Student: The target is an invasion associated locus B family protein from Rhodobacterales.

Target sequence: MKIWLGALGISLGLAHPLAAQENGKLPWSVNCGNPGIGTELVCEMTQSIVLTENNQRLTSIAFVKPAGKGETEAVLTLPFGLLFSEGLIAKVDDVEVARLEFLTCEAQGCFARSPVSSEWMSALRTGNQLTIESKNTAGDPISFGFDLTGFSKVSDLLP

Starting minibinder: MTIEELKKKYPDEYEEIRDEIDENKTLSDEEAQKFIIKLAAKYGVDSSDVFFLWILREEILNEQ

A model of the two together, with the target as the first chain:
Amino acid sequence: MKIWLGALGISLGLAHPLAAQENGKLPWSVNCGNPGIGTELVCEMTQSIVLTENNQRLTSIAFVKPAGKGETEAVLTLPFGLLFSEGLIAKVDDVEVARLEFLTCEAQGCFARSPVSSEWMSALRTGNQLTIESKNTAGDPISFGFDLTGFSKVSDLLP
Amino acid sequence: MTIEELKKKYPDEYEEIRDEIDENKTLSDEEAQKFIIKLAAKYGVDSSDVFFLWILREEILNEQ
């Protein structure tokens, strides 16, 4: 493990970095909390995109099941400057699965929310990319893409 | 997030967490949920990060 290990590509120069580094990534974060005393756990799975060039915010989608037996909800956080009157179209692999309306904007961005239908859930579990389509205030199309890699594995693990 | 990011975040805890995941890798999803919460509490790490390591457990166990 010592000097020779670090010097020669046993750790860096071989194909190991390609396989381990690329496969060691998951686009989903998990956040769990217990809203009360007891064993009930509420978890959400989230994917975020951050524009690091200007520290511009981020688009994110979270999937959460509200307390109890509620239907899964999708919650979007989107940047300012989108045209509210057009709403939002969600597509999985270019197939429309939902339409969402903006709820409100706060200091961190604008929010939209929708129940996740069984059709949308089925698409999320089998698809590759979720795209949220909108327009900016100039009327130009703008879209936000989310990688669905690992969606089923994370969704099946969470309560 | 990536495994390498979590190794940097938890340099003192990562290998012990990996070893405990190895010892429990046959748990069902329901059993794993409880195990993950306890494991995160035991080491004082974010449960979200332990969920991530569990989901990718085959990769982290193949590092050896």

Tutor: All structures and binding changes here are computed by a model that judges predicted interfaces, not measured.

Student: What does A32N+F52M do? In the binder, A32 grazes target L157 and F52 rests on target L26.

Tutor: Predicted affinity falls, so the starting design remains the current lead; only a rise displaces it. The mutant has no reliable pose, leaving either replacement a possible cause.

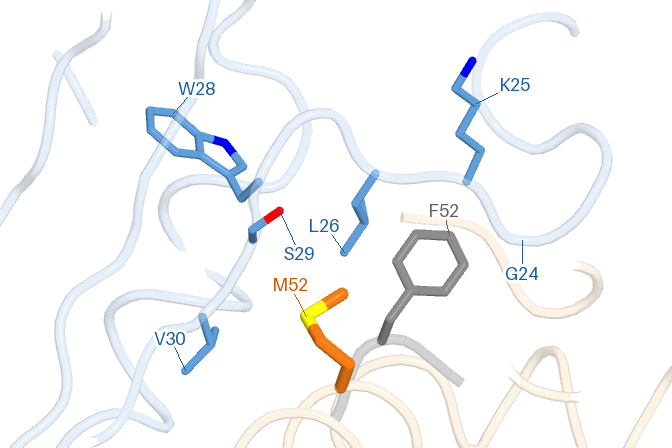
F52M near target L26 and V30, with the old side chain gray, the new one orange and target residues blue. Only one of the repeated predictions is pictured each time, with dashes for its possible hydrogen bonds; a bond that most other predictions lack is treated as absent in the text.

Student: And S48V+E59K? S48 hydrogen-bonds to the target's V30 backbone, while E59 touches its N23 and bonds to its G24 backbone.

Tutor: This also lowers predicted affinity, and placement is uncertain. Valine lacks serine's hydroxyl and lysine reverses a charge; either might matter.

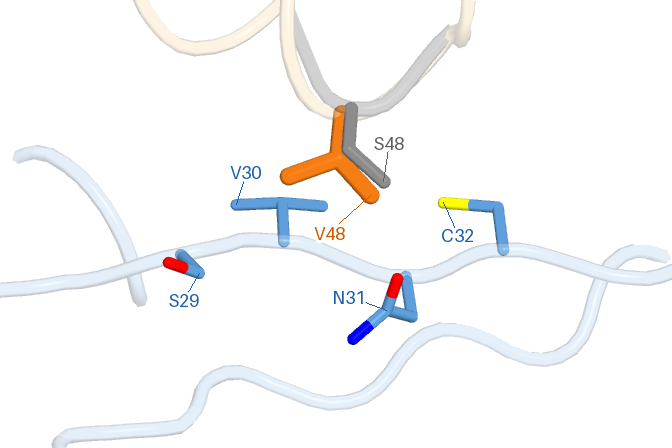
S48V overlaid on the earlier pose, near target V30 and C32.

Student: In M1L+W54S, M1 brushes target G24, K25, L26 and S29, and W54 leans on target L157.

Tutor: Predicted affinity drops, with no dependable pose. Losing the large ring against L157 is a plausible cause, though untested alone.

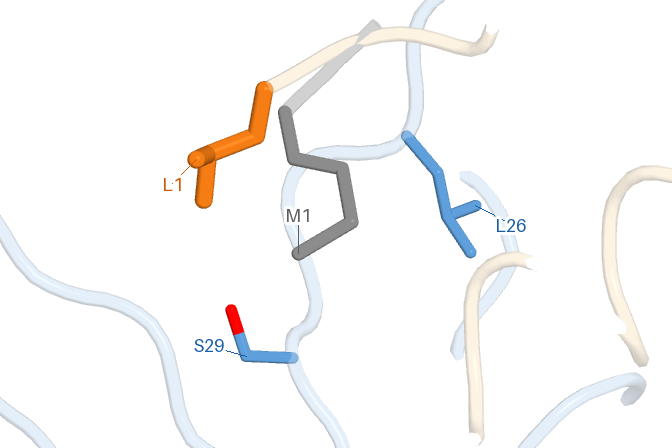
M1L overlaid on the earlier pose, near target L26 and S29.

Student: How about I55V? I55, in binder helix 4, contacts target L26, K153, V154 and L157, with a backbone hydrogen bond to K153.

Tutor: Predicted affinity holds steady, so I55 stays. Valine keeps L26, K153 and V154 but loses L157 and the bond. A smaller branched side chain seems sufficient.

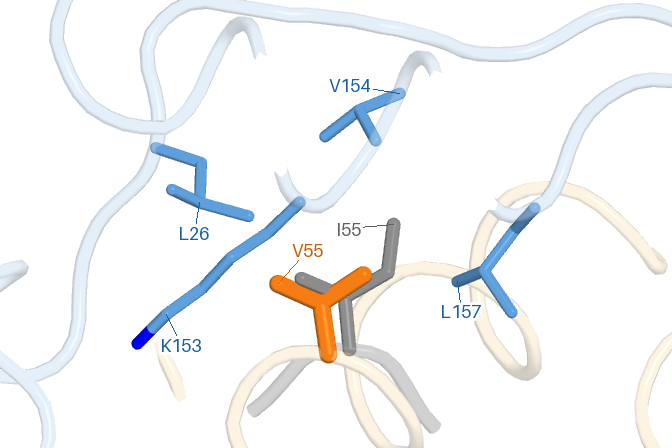
I55V with target L26, K153, V154 and L157.

Student: E59Q changes the residue that touches target N23 and bonds to G24.

Tutor: There is little change in predicted affinity. Glutamine keeps the N23 contact without the bond, suggesting that neither bond nor charge is essential.

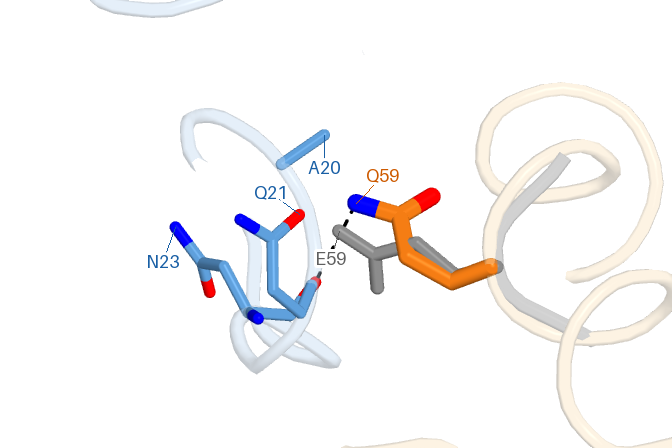
E59Q near target Q21 and N23, with the old binder overlaid on the new pose.

Student: What about Q33K+S47N+I55L+E59D? Q33 touches target L157 and P159 and bonds to the L157 backbone. S47 skims target C32, I55 meets the helix around target V154, and E59 bonds to target G24.

Tutor: Down goes predicted affinity. With four replacements and no trustworthy pose, the cause is unresolved.

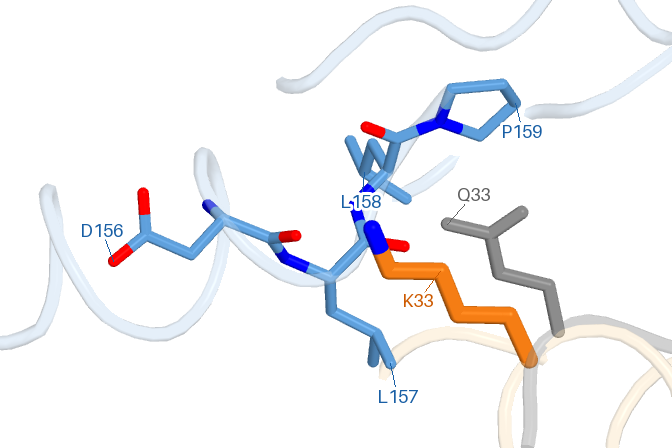
Q33K overlaid on the earlier pose, near target L157 and P159.

Student: Take M1L+I3L+F51E+E59K. M1, I3 and E59 lie by target G24, I3 pairing backbones with it. F51 sits against target V30, C32, L157 and L158.

Tutor: Predicted affinity falls, and the model cannot place the binder reliably. A charge in F51's greasy site could be costly, but the other replacements may contribute.

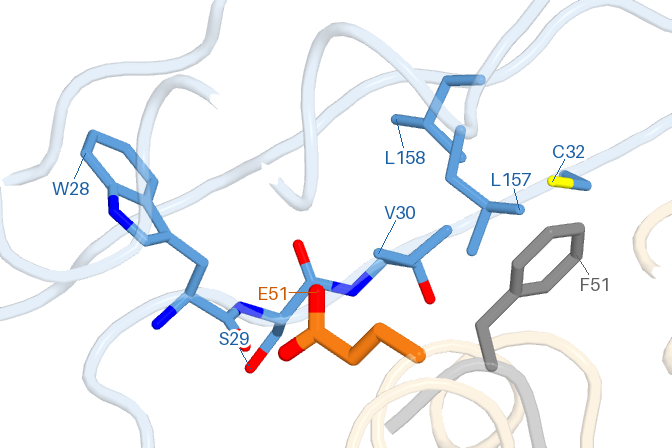
F51E overlaid on the earlier pose, near target V30, C32, L157 and L158.

Student: And F51A alone, at that same site?

Tutor: Predicted affinity is about unchanged, so F51 stays. Alanine only grazes target V30, C32 and L157. Binder D29, Q33 and W54 lose packing against L157, while I36 gains target L41. The contacts don't explain this tolerance.

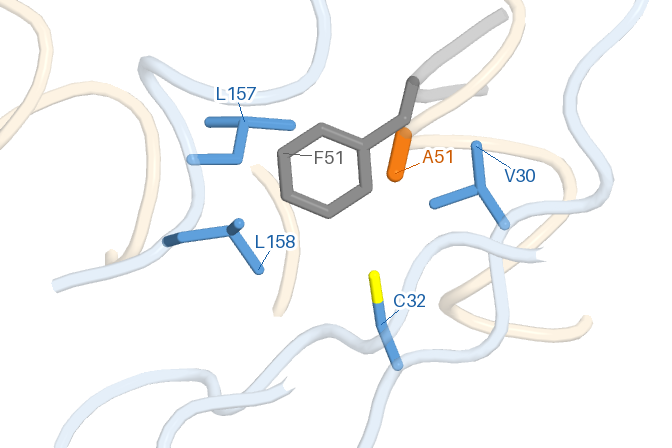
F51A with target V30, C32, L157 and L158.

Student: In L6I+W54Y, L6 has no steady target contact, and W54 lies against target L157.

Tutor: Predicted affinity rises, making this the current lead. Y54 still meets L157, I6 stays off the interface, and binder F51 gains target P159. Binder D29 and Q33 lose packing against L157, and S48's bond moves from target V30 to C32. The smaller ring may let the binder settle differently, but neither replacement is isolated.

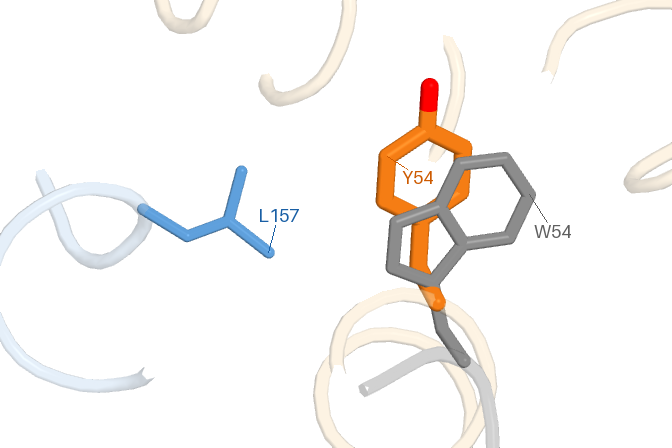
W54Y beside target L157.

Student: Now K25F+S48E+F51I+I55E? Binder K25 has no steady contact, and S48 bonds to target C32. F51 touches target C32, L41 and L157 through P159; I55 touches target K153, V154 and L157.

Tutor: Predicted affinity falls sharply, with no reliable pose. Glutamate against the nonpolar V154 and L157 is one suspect among several.

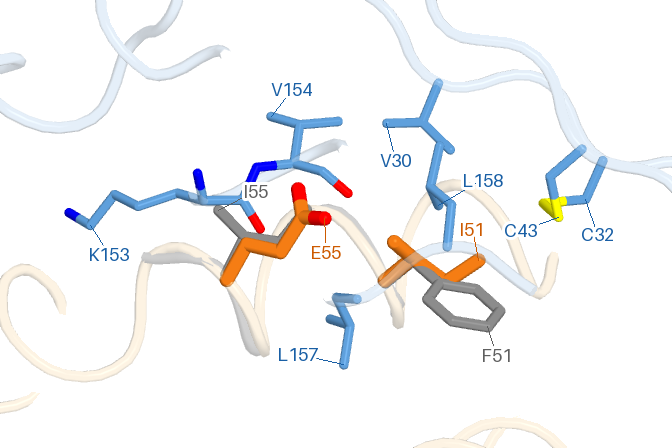
F51I and I55E overlaid on the earlier pose, near target C32, V154 and L157.

Student: S48Q+F52L replaces the serine bonded to target C32 and the ring on target L26.

Tutor: The fall in predicted affinity is large, and the pose is doubtful. Glutamine may crowd the target's strand, or leucine may cover L26 poorly.

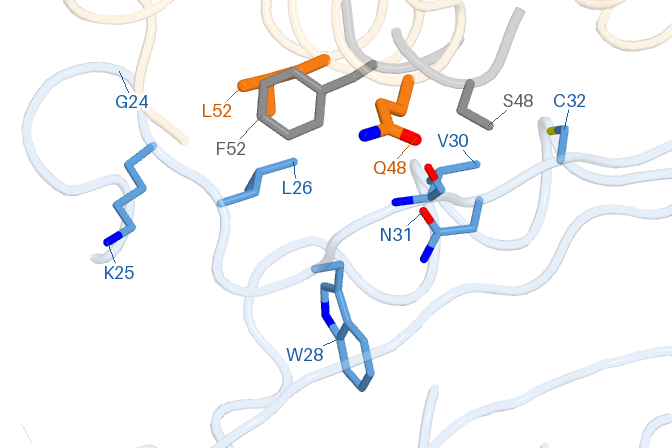
S48Q and F52L near target L26, V30 and C32.

Student: What of F51H+F52I? Those rings contact the target's C32 and L157 patch and its L26, respectively.

Tutor: Predicted affinity plunges, and no pose is convincing. Since alanine was tolerated at 51 earlier, I suspect histidine's polarity or the loss of F52.

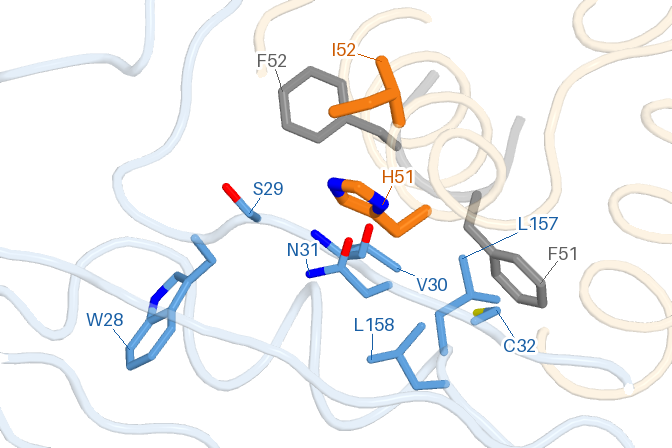
F51H and F52I overlaid on the earlier pose, near target V30, C32 and L157.

Student: L56M alters a residue nestled against target G24 and L26.

Tutor: It lowers predicted affinity. Methionine keeps both contacts, while binder S48 loses its packing against target V30. That hardly settles why.

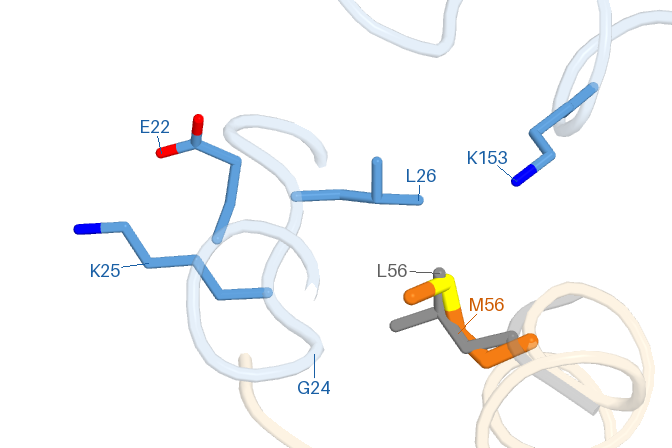
L56M beside target G24 and L26.

Student: Consider A32P+I36F+F52R+E59R. A32 grazes target L157, I36 presses on it, and F52 covers target L26. E59 bonds to the target's N23 and G24 backbone, close to its like-charged E22.

Tutor: Predicted affinity drops steeply, without a credible pose. Proline could disrupt binder helix 3, and arginine at 52 puts charge against a leucine. Any relief of repulsion at 59 is hidden.

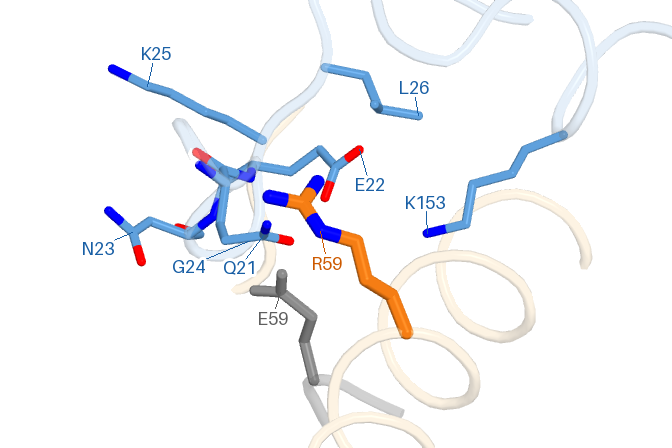
E59R overlaid on the earlier pose, near target E22, N23 and G24.

Student: And S48L+L56N? S48 touches target V30 and bonds to C32; L56 meets target G24 and L26.

Tutor: Again predicted affinity falls far, with placement uncertain. Leucine cannot make serine's side-chain bond, and asparagine is a polar partner for L26. Either could be responsible.

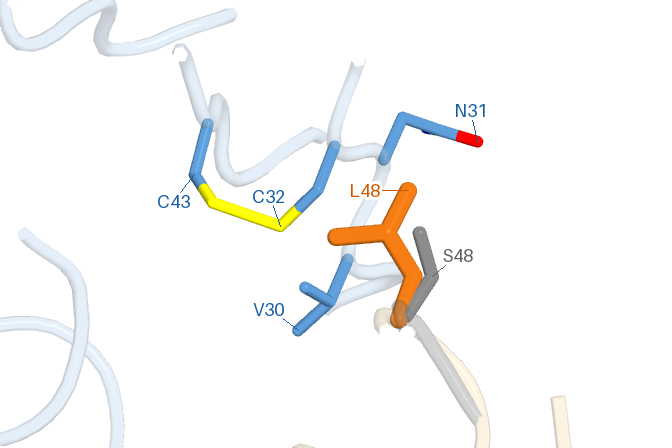
S48L overlaid on the earlier pose, near target V30 and C32.

Student: I55F changes only the residue against target K153, V154 and L157.

Tutor: That brings a large fall in predicted affinity and no dependable pose. Given that valine was tolerated, the ring is probably too bulky.

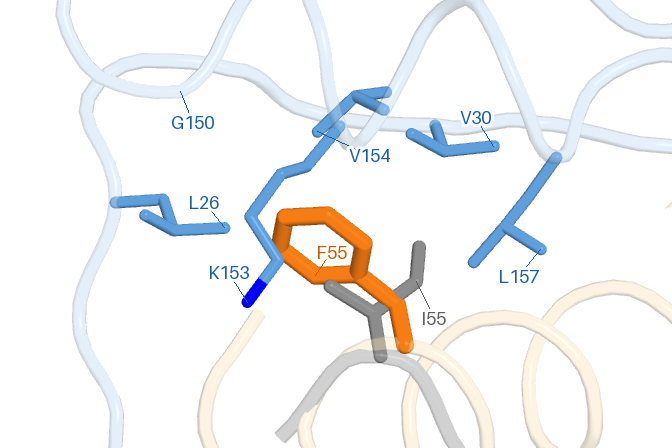
I55F with target K153, V154 and L157.

Student: What about D29N? D29, in binder helix 3, only brushes target D156 and L157.

Tutor: Predicted affinity rises, and this becomes the current lead. N29 hydrogen-bonds to the D156 backbone. The amide can donate a bond that aspartate cannot, and it probably also eases repulsion from D156.

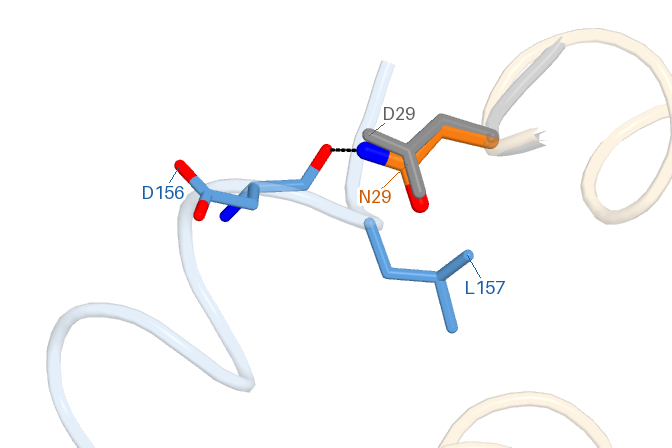
D29N near target D156 and L157, with the old binder overlaid on the new pose.

Student: T2S is in the binder's opening loop, where T2 makes faint contact with target G24.

Tutor: Up goes predicted affinity, so S2 joins the current lead. It rests against target K25, and binder F51 gains target C43. Dropping the methyl may let the loop lie closer.

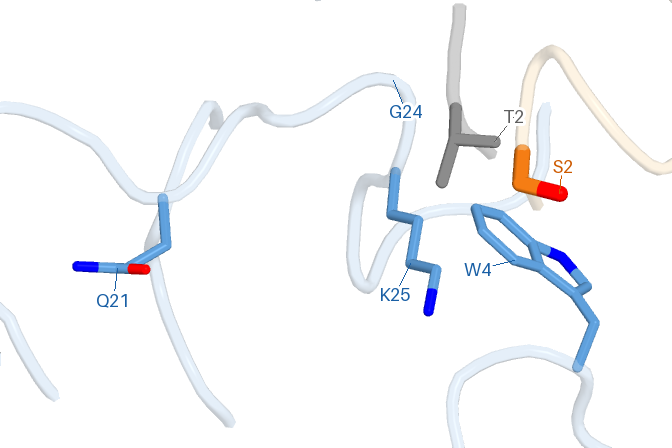
T2S near target G24 and K25.

Student: And T26D+Q33R+I55V+L56M? Binder T26 has no steady contact, and Q33 touches target P159 and bonds to the L157 backbone. I55 meets target K153, V154 and L157, and L56 meets target G24 and L26.

Tutor: Predicted affinity rises, and all four carry forward. R33 adds contact with target L41 and a bond to the L158 backbone. V55 and M56 keep their partners, and D26 has none. Binder M1 gains target V30 and a backbone bond with W28, while F51 loses target P159. Arginine's reach may help, since I55V alone was neutral and L56M unfavorable in earlier leads, but Q33R is never isolated.

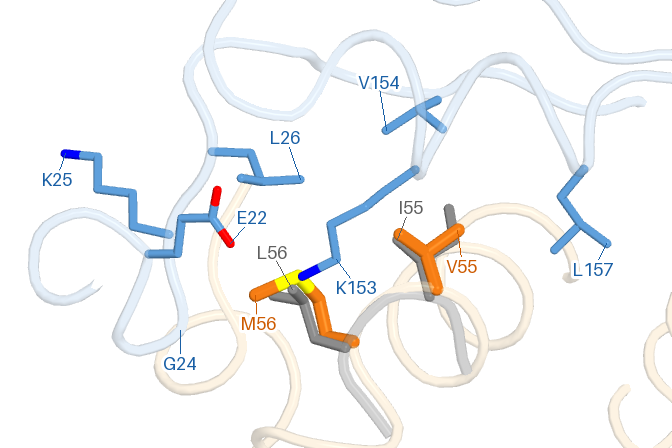
I55V and L56M near target G24, L26, K153, V154 and L157.

Student: Which design is best overall?

Tutor: That one, with a confidently modelled interface and predicted affinity far above the start: MSIEEIKKKYPDEYEEIRDEIDENKDLSNEEARKFIIKLAAKYGVDSSDVFFLYVMREEILNEQ

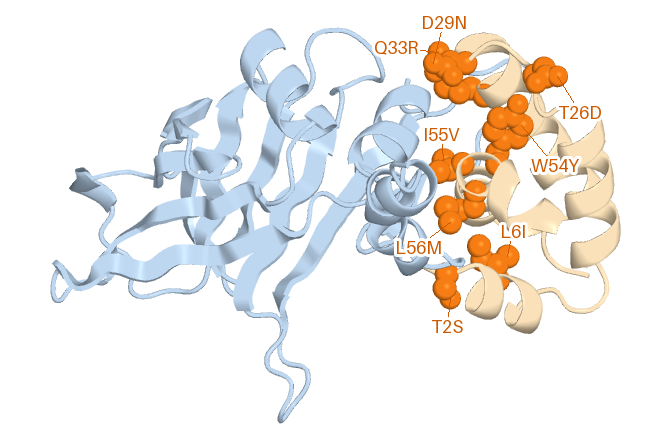
The final complex, with the target pale blue, the binder pale orange and side chains that differ from the start as orange spheres.

Student: So what does this target want from a binder?

Tutor: The predictions favor a nonpolar face on binder helix 4: F51 against target V30, C32 and L158, F52 and leucine or methionine at 56 against L26, Y54 against L157, and isoleucine or valine at 55 against V154. Binder I36 and I37 add cover over target L41.

Around that face, they favor hydrogen bonds to the target's backbone: binder N29 to D156, R33 to L157 and L158, and a small S48 to C32. The binder's first residues pair backbones with the target's G24 to W28 loop, with serine preferred to threonine at 2.

They disfavor a ring at 55 and an acid at 29. Also be wary of charge at 51, 52 or 55, bulk at 48, and losing F52, though that evidence comes only from combined replacements.